# Reading a nanobody interface with glutathione peroxidase

Our target is a bacterial glutathione peroxidase: MKKLLYLLILLSSTAMAQGSFYDFKMASIDGETIDFSKYKGQKVLIVNTASECGYTPQYEDLQALHEQFGGKVTVLGFPANNFGGQEPGSNLQIAQFCKKNYGVSFQLFEKIDVVGKNTAPLYTWLEKQTGKAPTWNFCKYLIDENGKVVQFFPSAVNPMDEQVTGLL

Our starting nanobody, numbered sequentially along its chain, is: QVQLVESGGGLVQAGGSLRLSCAASGFNISFYDIAWFRRAPGKEREFVAYIGAIAGRTEYTDSVKGRFTISRDHAKNTVSLQMNSLRPEDTAVYYCAKVLRYPNGEEYYWGQGTRVTVSA

Computed backbone of the complex, before any changes:
């Protein structure tokens, strides 16, 4: 009974752990499936983004982080239209905007919901891990080399702020 | 420094057309939402037209829909307002603004304005 109960707890924990960071598969902005298991052993910065926000210039700082800290952190951008309707474009339009205006070369994903009824499973998981959902565009989550969420940053924290770079 | 400079204002008869231009210096206008506002004598500044940074999404106040067209020229670093079928009630100082939308409100960075007078 004690070993069977321990096994049931382990099986329940394994079933409840279906949302491991490395278990996610998501479509890139270009339609390619990205298996998050490729990020094992890397720090990851997850950012929900928009093209028509007061914080949209942070793309420049995210690109700087990607270029200067690329051996220490991987940046993943998730366009979302959940805040003020500030990401109205198609995936193609978003990709062209980011490339043309900010020279973005870090990974962008297809536009998703990050809050509300249709929240993508990744963002449901991020909220579960931290108790924090995005409150606006350009909120950030730092994932450690073991797939654990270690920090949430609100929109106003710049990607190149010491609060962020000091954890890399 | 960072500036927006409006031009193209003037005197025009009712039914006529004008094209206003908003030129950015010190920043790339393509990165930002741009709006036109106007202020008639003795009135508050009111919204006229908007163009979003992505996809060229546009919005217009009801009184100018079908008559005014906002457009962006990335190469010239300008936003334009084509004003057709002008009416005396369109008489105002026209301002362009860079619009930054934050959780606690919008911030506007205004140009100096250009005067439009529509005579009967």
């Amino acid at each position: 009974m004690k070993k069977l109960l321990y096994l049931l707890i382990l099986l329940s924990s394994t079933a409840m752990a279906q949302g491991s960071f490395y278990d996610f598969k998501m479509a890139s902005i270009d339609g390619e499936t990205i298996d998050f298991s490729k990020y094992k052993g890397q720090k990851v910065l997850i950012v929900n983004t928009a093209s028509e926000c007061g914080y949209t210039p942070q793309y420049e700082d995210l690109q700087a982080l990607h270029e200067q800290f690329g051996g220490k952190v991987t940046v993943l951008g998730f366009p979302a239209n959940n805040f003020g309707g500030q990401e109205p474009g198609s995936n193609l339009q978003i990709a062209q905007f980011c490339k043309k205006n900010y020279g973005v070369s870090f990974q962008l994903f297809e536009k998703i919901d990050v809050v509300g009824k249709n929240t993508a499973p990744l963002y449901t998981w991020l909220e579960k891990q931290t108790g924090k959902a995005p409150t606006w565009n350009f909120c950030k989550y730092l994932i450690d080399e073991n797939g654990k969420v270690v920090q949430f940053f609100p929109s106003a924290v710049n990607p190149m702020d010491e609060q962020v770079t000091g954890l890399l | 420094q960072v500036q927006l400079v409006e031009s193209g204002g003037g005197l025009v008869q009712a039914g006529g057309s004008l094209r206003l231009s908003c030129a950015a210096s010190g920043f790339n206008i393509s990165f930002y939402d741009i709006a036109w506002f106007r202020r008639a004598p003795g009135k508050e500044r009111e919204f006229v037209a908007y163009i979003g940074a992505i996809a060229g999404r546009t919005e217009y106040t009801d009184s100018v829909k079908g008559r005014f067209t906002i457009s962006r020229d990335h190469a010239k670093n300008t936003v334009s307002l084509q004003m057709n079928s002008l009416r005396p009630e369109d008489t105002a100082v026209y301002y362009c603004a860079k619009v930054l939308r934050y959780p606690n409100g919008e911030e506007y960075y205004w140009g100096q304005g250009t005067r439009v007078t529509v005579s009967a």

Every structure and every change in binding I describe is a computed prediction, with nothing measured at the bench.

## CDR3 and CDR2 around the target's Glu52

Here's my read on the nanobody substitution Arg101Trp: probably a large loss in predicted affinity against the starting design, our initial reference. In CDR3, Arg101 forms a salt bridge with the target's Glu52 and hydrogen-bonds to its backbone. It also rests against target Gln86 and makes a backbone-to-backbone hydrogen bond with target Gly54. The mutant cannot be placed reliably on the target, perhaps because a bulky, neutral ring cannot replace arginine's polar contacts.

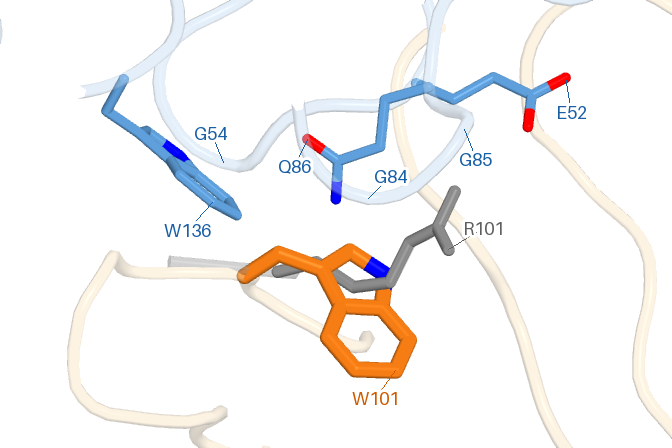
Arg101Trp near target Glu52, Gly54 and Gln86, with the old side chain gray, the new one orange and target residues blue. Here and below, any dashes link polar atoms that lie close in one sampled model; the text goes by what most predictions agree on, which may be fewer bonds.

If Ile54Thr, Arg101His and Tyr102Ser are tested together, they are expected to come out far behind the reference. The binder's Ile54 nestles among target Ser51, Glu52, Pro88, Gln93, Ile94 and Phe97, while its Tyr102 lies against target Gly54 and Tyr55. The mutant shrinks both side chains and gives up the arginine, and no dependable complex emerges. We cannot divide the blame among the three.

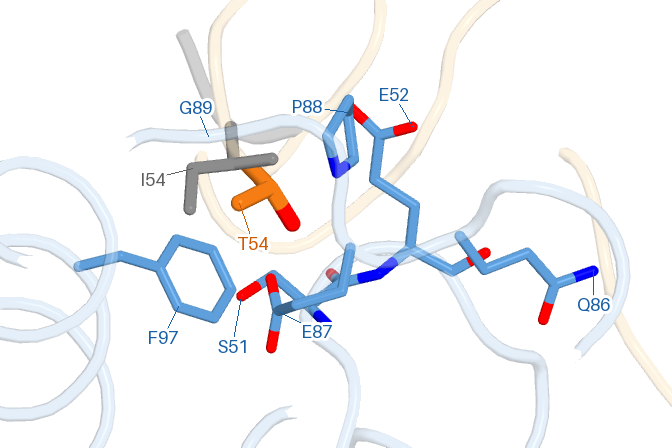
Ile54Thr, laid onto the earlier design's pose, near target Glu52, Pro88 and Phe97.

Against the target, the Ala55Gln form is predicted to perform far worse than the reference. Ala55, in CDR2, only grazes the target's Gly89 and Gln93, yet with glutamine there the binding geometry becomes uncertain. I infer that a long side chain is hard to accommodate at this edge.

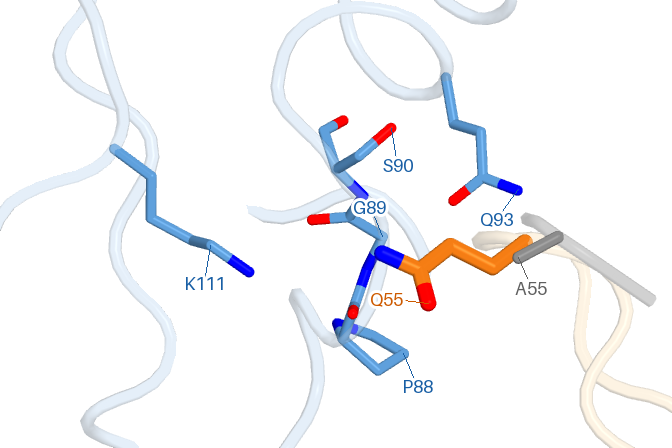
Ala55Gln, laid onto the earlier design's pose, near target Pro88, Gly89 and Gln93.

## CDR1 and CDR2 beside the target's Phe97 helix

Combining Tyr32Trp, Asp33Glu and Ile54Met is strongly unfavorable for predicted binding. In the reference, the binder's Tyr32 just brushes target Pro57, Asp33 sits near the like charge of target Glu52, and Ile54 fits between that glutamate's loop and the Phe97 helix. The mutant has no trustworthy placement. Extending the negative side chain or reshaping the hydrophobic one could hurt, but neither is isolated here.

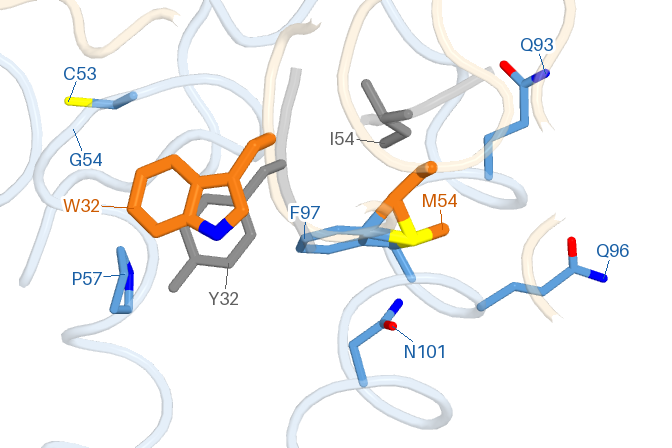
Ile54Met and Tyr32Trp with target Pro57, Gln93 and Phe97.

The mutant carrying Phe31Val, Asp33His and Ala53Leu probably binds the target worse, according to the prediction. Beforehand, the binder's Phe31 leans on target Asn101 and Tyr102, while Asp33 touches target Glu52 and Ala53 makes a backbone hydrogen bond to it. The new complex is too uncertain to show which contacts survive, and the starting design remains our reference.

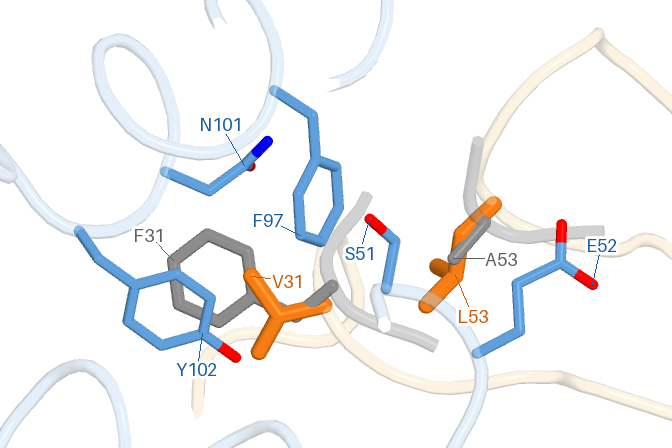
Phe31Val and Ala53Leu with target Glu52, Phe97, Asn101 and Tyr102.

My read on Phe31Ile alone: probably a gain in predicted affinity. Isoleucine meets the same target residues as phenylalanine, Asn101 and Tyr102, so the contacts offer no clear explanation. A compact, branched side chain may simply sit better against this helix. We carry Phe31Ile forward in the new reference.

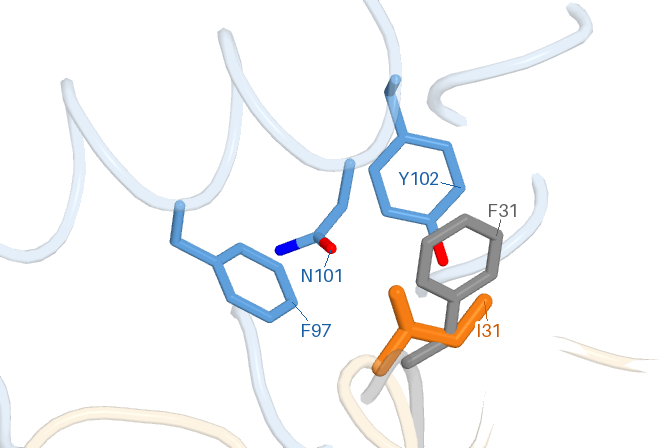
Phe31Ile beside target Phe97, Asn101 and Tyr102.

## The Glu52 loop and the edges of the site

If Arg101Leu is tested on this background, the prediction is that it falls far behind the reference. Here the arginine keeps its salt bridge to target Glu52 and hydrogen-bonds to the backbones of target Glu52 and Gly84. Leucine's side chain can do none of this, and the mutant finds no convincing orientation. At this stage, the interface seems to depend on those polar links.

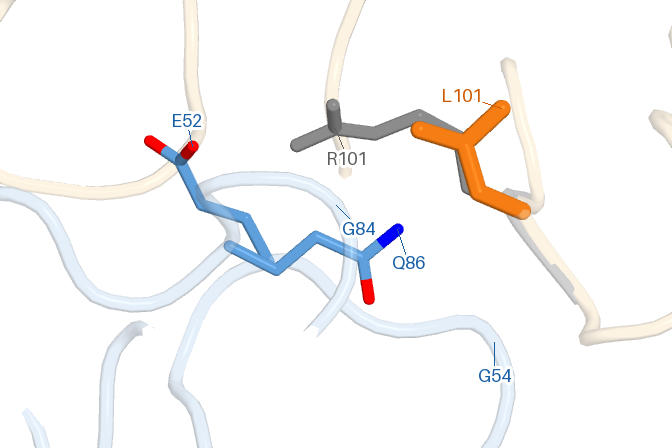
Arg101Leu among target Glu52, Gly54, Gly84 and Gln86.

Against the target, the Ser30Met form is modelled as on a par with the reference. The binder's serine skims target Phe97 and Asn101, and methionine makes no lasting contact. Apparently little is lost or gained, and we keep serine.

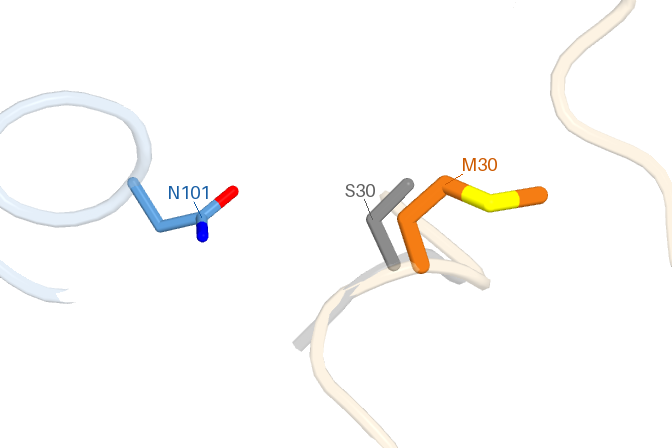
Ser30Met near target Asn101.

Ala55Arg is strongly unfavorable for computed binding. Alanine's light touch on target Gly89 and Gln93 again gives way to an unresolved binding arrangement. Since neutral glutamine and positive arginine both fare badly, I suspect size matters more than charge here.

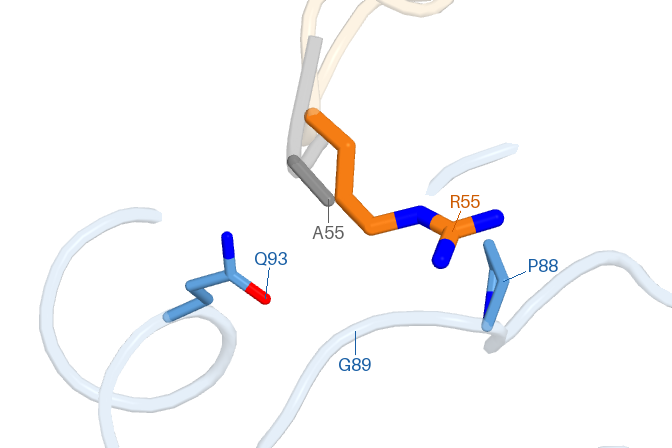
Ala55Arg beside target Pro88, Gly89 and Gln93.

## CDR1 between loop and helix

The Asp33Asn mutant probably binds the target better, going by the prediction. Aspartate holds a negative charge close to the target's Glu52. Asparagine, nearly the same size but neutral, keeps the contact and adds a hydrogen bond to that residue's backbone, so relief of repulsion is a plausible explanation.

Notice that the neighbors rearrange too. The binder's Tyr50 gains a hydrogen bond to target Glu52, while Ala53 and Ile54 lose their backbone hydrogen bonds to it, and Arg101 lets go of its backbone. Asp33Asn joins Phe31Ile in the reference.

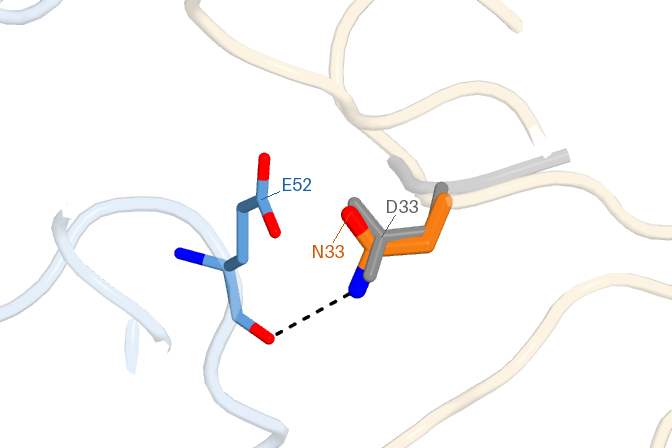
Asp33Asn next to target Glu52.

Here's how I read Asn33His: probably a large drop in predicted affinity. Asparagine's hydrogen bond to the backbone of target Glu52 has no counterpart we can inspect, because the mutant does not settle into a credible complex. Avoiding a negative charge is evidently not enough, and I infer that the ring fits less well than the small amide.

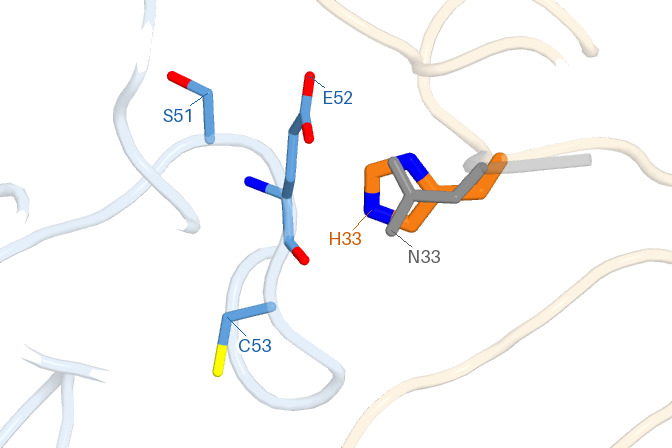
Asn33His with target Ser51, Glu52 and Cys53.

If Ile31Thr is tested, it is expected to come out level with the reference. The binder's isoleucine now rests on target Asn101, and threonine reaches both Asn101 and the target's Tyr102. Both side chains branch close to the backbone, suggesting that shape counts for more than hydrophobicity here. Isoleucine stays.

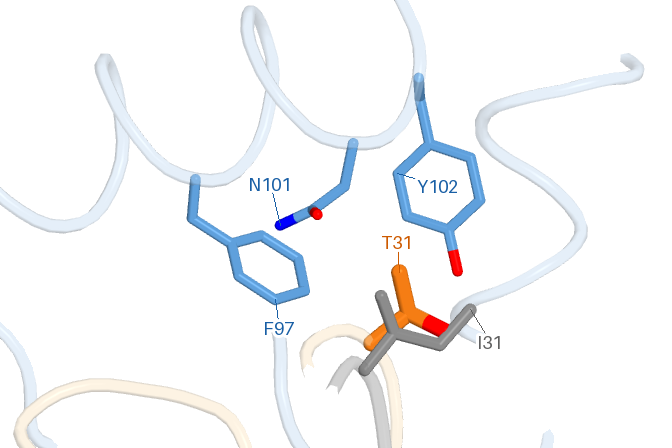
Ile31Thr beside target Phe97, Asn101 and Tyr102.

Against the target, the Tyr32Ala form is predicted to perform better than the reference. Neither side chain has a consistent target contact in this background, so the effect looks indirect. Elsewhere, the binder's Ile31 picks up target Phe97, and Ile54 recovers its backbone hydrogen bond to target Glu52. Removing the ring may let the binder's loops settle differently. We carry Tyr32Ala forward.

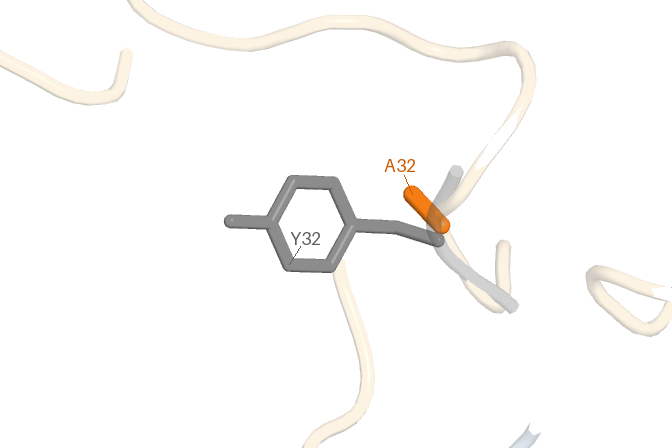
Tyr32Ala, with no target residue near enough to be drawn.

## CDR3 and the outer edge of CDR1

Arg101Leu, made on this reference, is unfavorable for predicted binding, though less severely than before. By now the arginine has no salt bridge to target Glu52, which may explain the smaller penalty. Leucine preserves the backbone hydrogen bond with target Gly54 and the contact with target Gln86, but the binder's Ile54 loses its backbone bond to target Glu52.

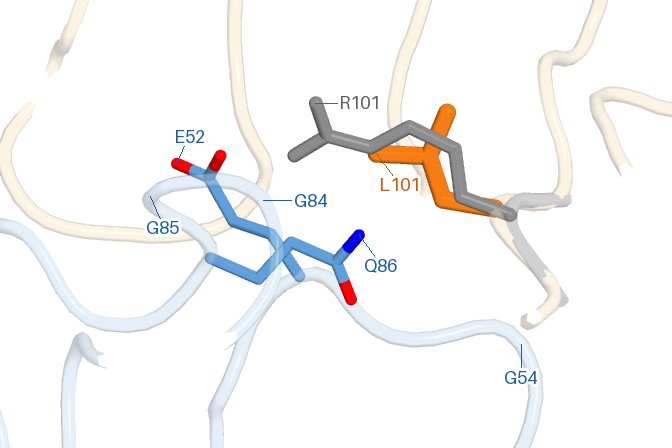
Arg101Leu with target Glu52, Gly54 and Gln86.

The Ser30Met mutant, revisited here, probably binds the target worse, as modelled. Serine's faint contact with target Phe97 disappears, and methionine finds no stable partner. That hardly explains the loss, but it is a useful caution: a substitution that looks neutral in one background can carry a cost in another.

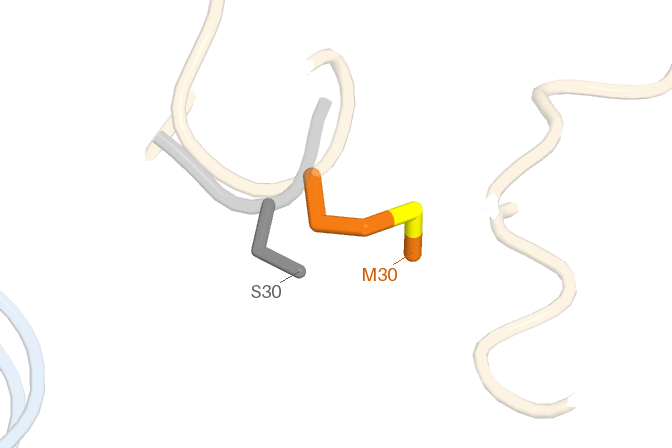
Ser30Met, with no target residue within drawing range.

My read on Asn28Ser, Arg101Leu and Glu106Pro together: probably a gain in predicted affinity. The binder's position 28 gives up a glancing contact with target Asn101, and position 106 has no persistent target contact before or after. Leu101 again holds target Gly54 and Gln86, and the binder's Ile54 again loses its backbone bond to target Glu52.

Arg101Leu alone falls behind this same reference, so the gain appears to need Asn28Ser, Glu106Pro or both. Proline might restrain CDR3 in a useful shape, but the contacts do not settle the matter. All three substitutions enter the reference.

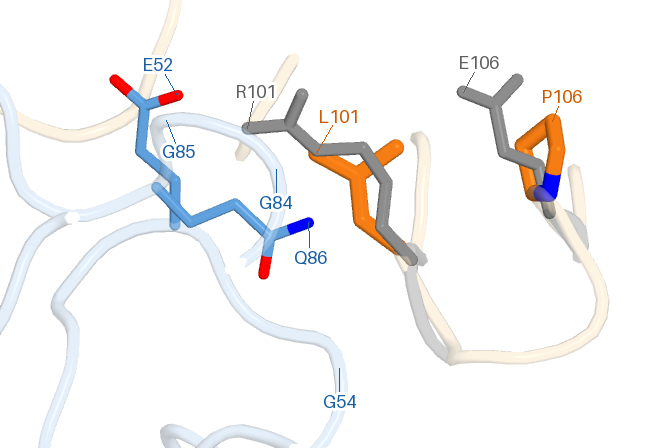
Arg101Leu and Glu106Pro with target Glu52, Gly54 and Gln86.

If Leu101Gly is tested, it is predicted to land far behind the reference. Glycine could in principle keep leucine's backbone hydrogen bond with target Gly54, but it has no side chain to lay against target Gln86, and the mutant's position on the target is unclear. Lost packing, a floppier CDR3 or both may be responsible.

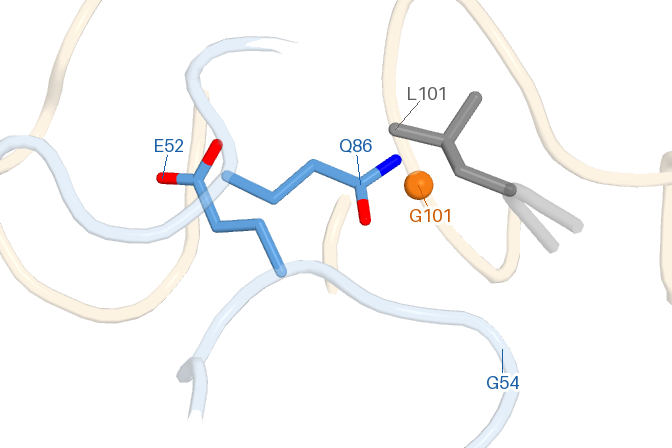
Leu101Gly near target Glu52, Gly54 and Gln86.

Against the target, the binder's Tyr102Asn form is computed to perform far worse than the reference. Tyrosine lies against target Gly54 and Tyr55, whereas asparagine only brushes target Gly54 and Trp136. The binder's Leu101 gains a contact with target Glu52, apparently without compensating. I infer that this patch favors the broad surface of an aromatic ring.

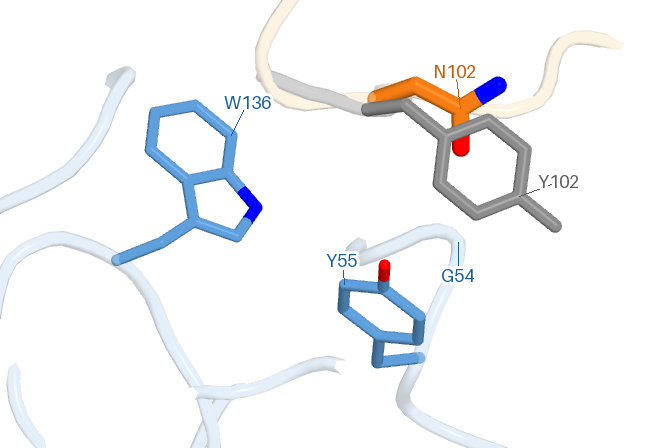
The binder's Tyr102Asn beside target Gly54, Tyr55 and Trp136.

## The whole interface

The best design overall is: QVQLVESGGGLVQAGGSLRLSCAASGFSISIANIAWFRRAPGKEREFVAYIGAIAGRTEYTDSVKGRFTISRDHAKNTVSLQMNSLRPEDTAVYYCAKVLLYPNGPEYYWGQGTRVTVSA

It carries Asn28Ser, Phe31Ile, Tyr32Ala, Asp33Asn, Arg101Leu and Glu106Pro. Its predicted binding is far better than the starting design's, with moderate confidence in the modelled interface.

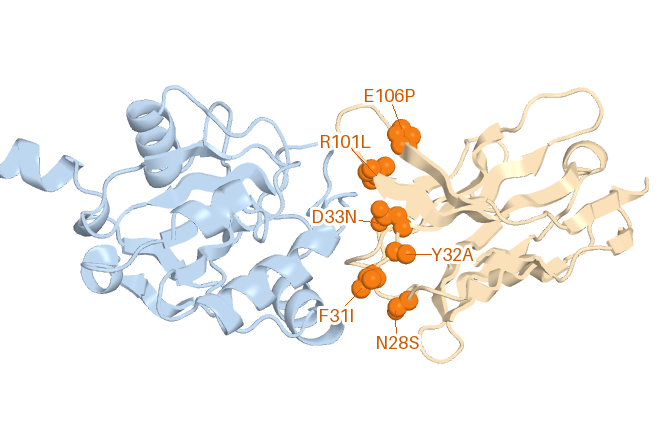
The final complex, with the target pale blue, the binder pale orange and side chains that differ from the start as orange spheres.

So what does this target want from a binder? Around its Glu52, the predictions favor a small, neutral amide at binder position 33, alongside a hydrogen bond from the binder's Tyr50 and a salt bridge from its Arg57. Against the Phe97 helix, they favor a compact, branched residue at position 31, either isoleucine or threonine. The binder's Ala53 and Ile54 supply nonpolar contact there too, although positions 50, 53, 54 and 57 are never varied alone.

In CDR3, the predictions favor keeping aromatic Tyr102 against target Gly54 and Tyr55, with the binder's Pro103 meeting target Tyr55 and Trp136. Position 101 pairs its backbone with target Gly54 and appears to need a side chain that reaches target Gln86. Arginine is preferred in direct comparisons, and leucine comes out ahead only in the company of Ser28 and Pro106.

Finally, the predictions favor alanine at binder positions 32 and 55, and serine over methionine at 30. They argue against a negative charge or histidine at 33, long side chains at 55, tryptophan or glycine at 101, and a small polar residue at 102.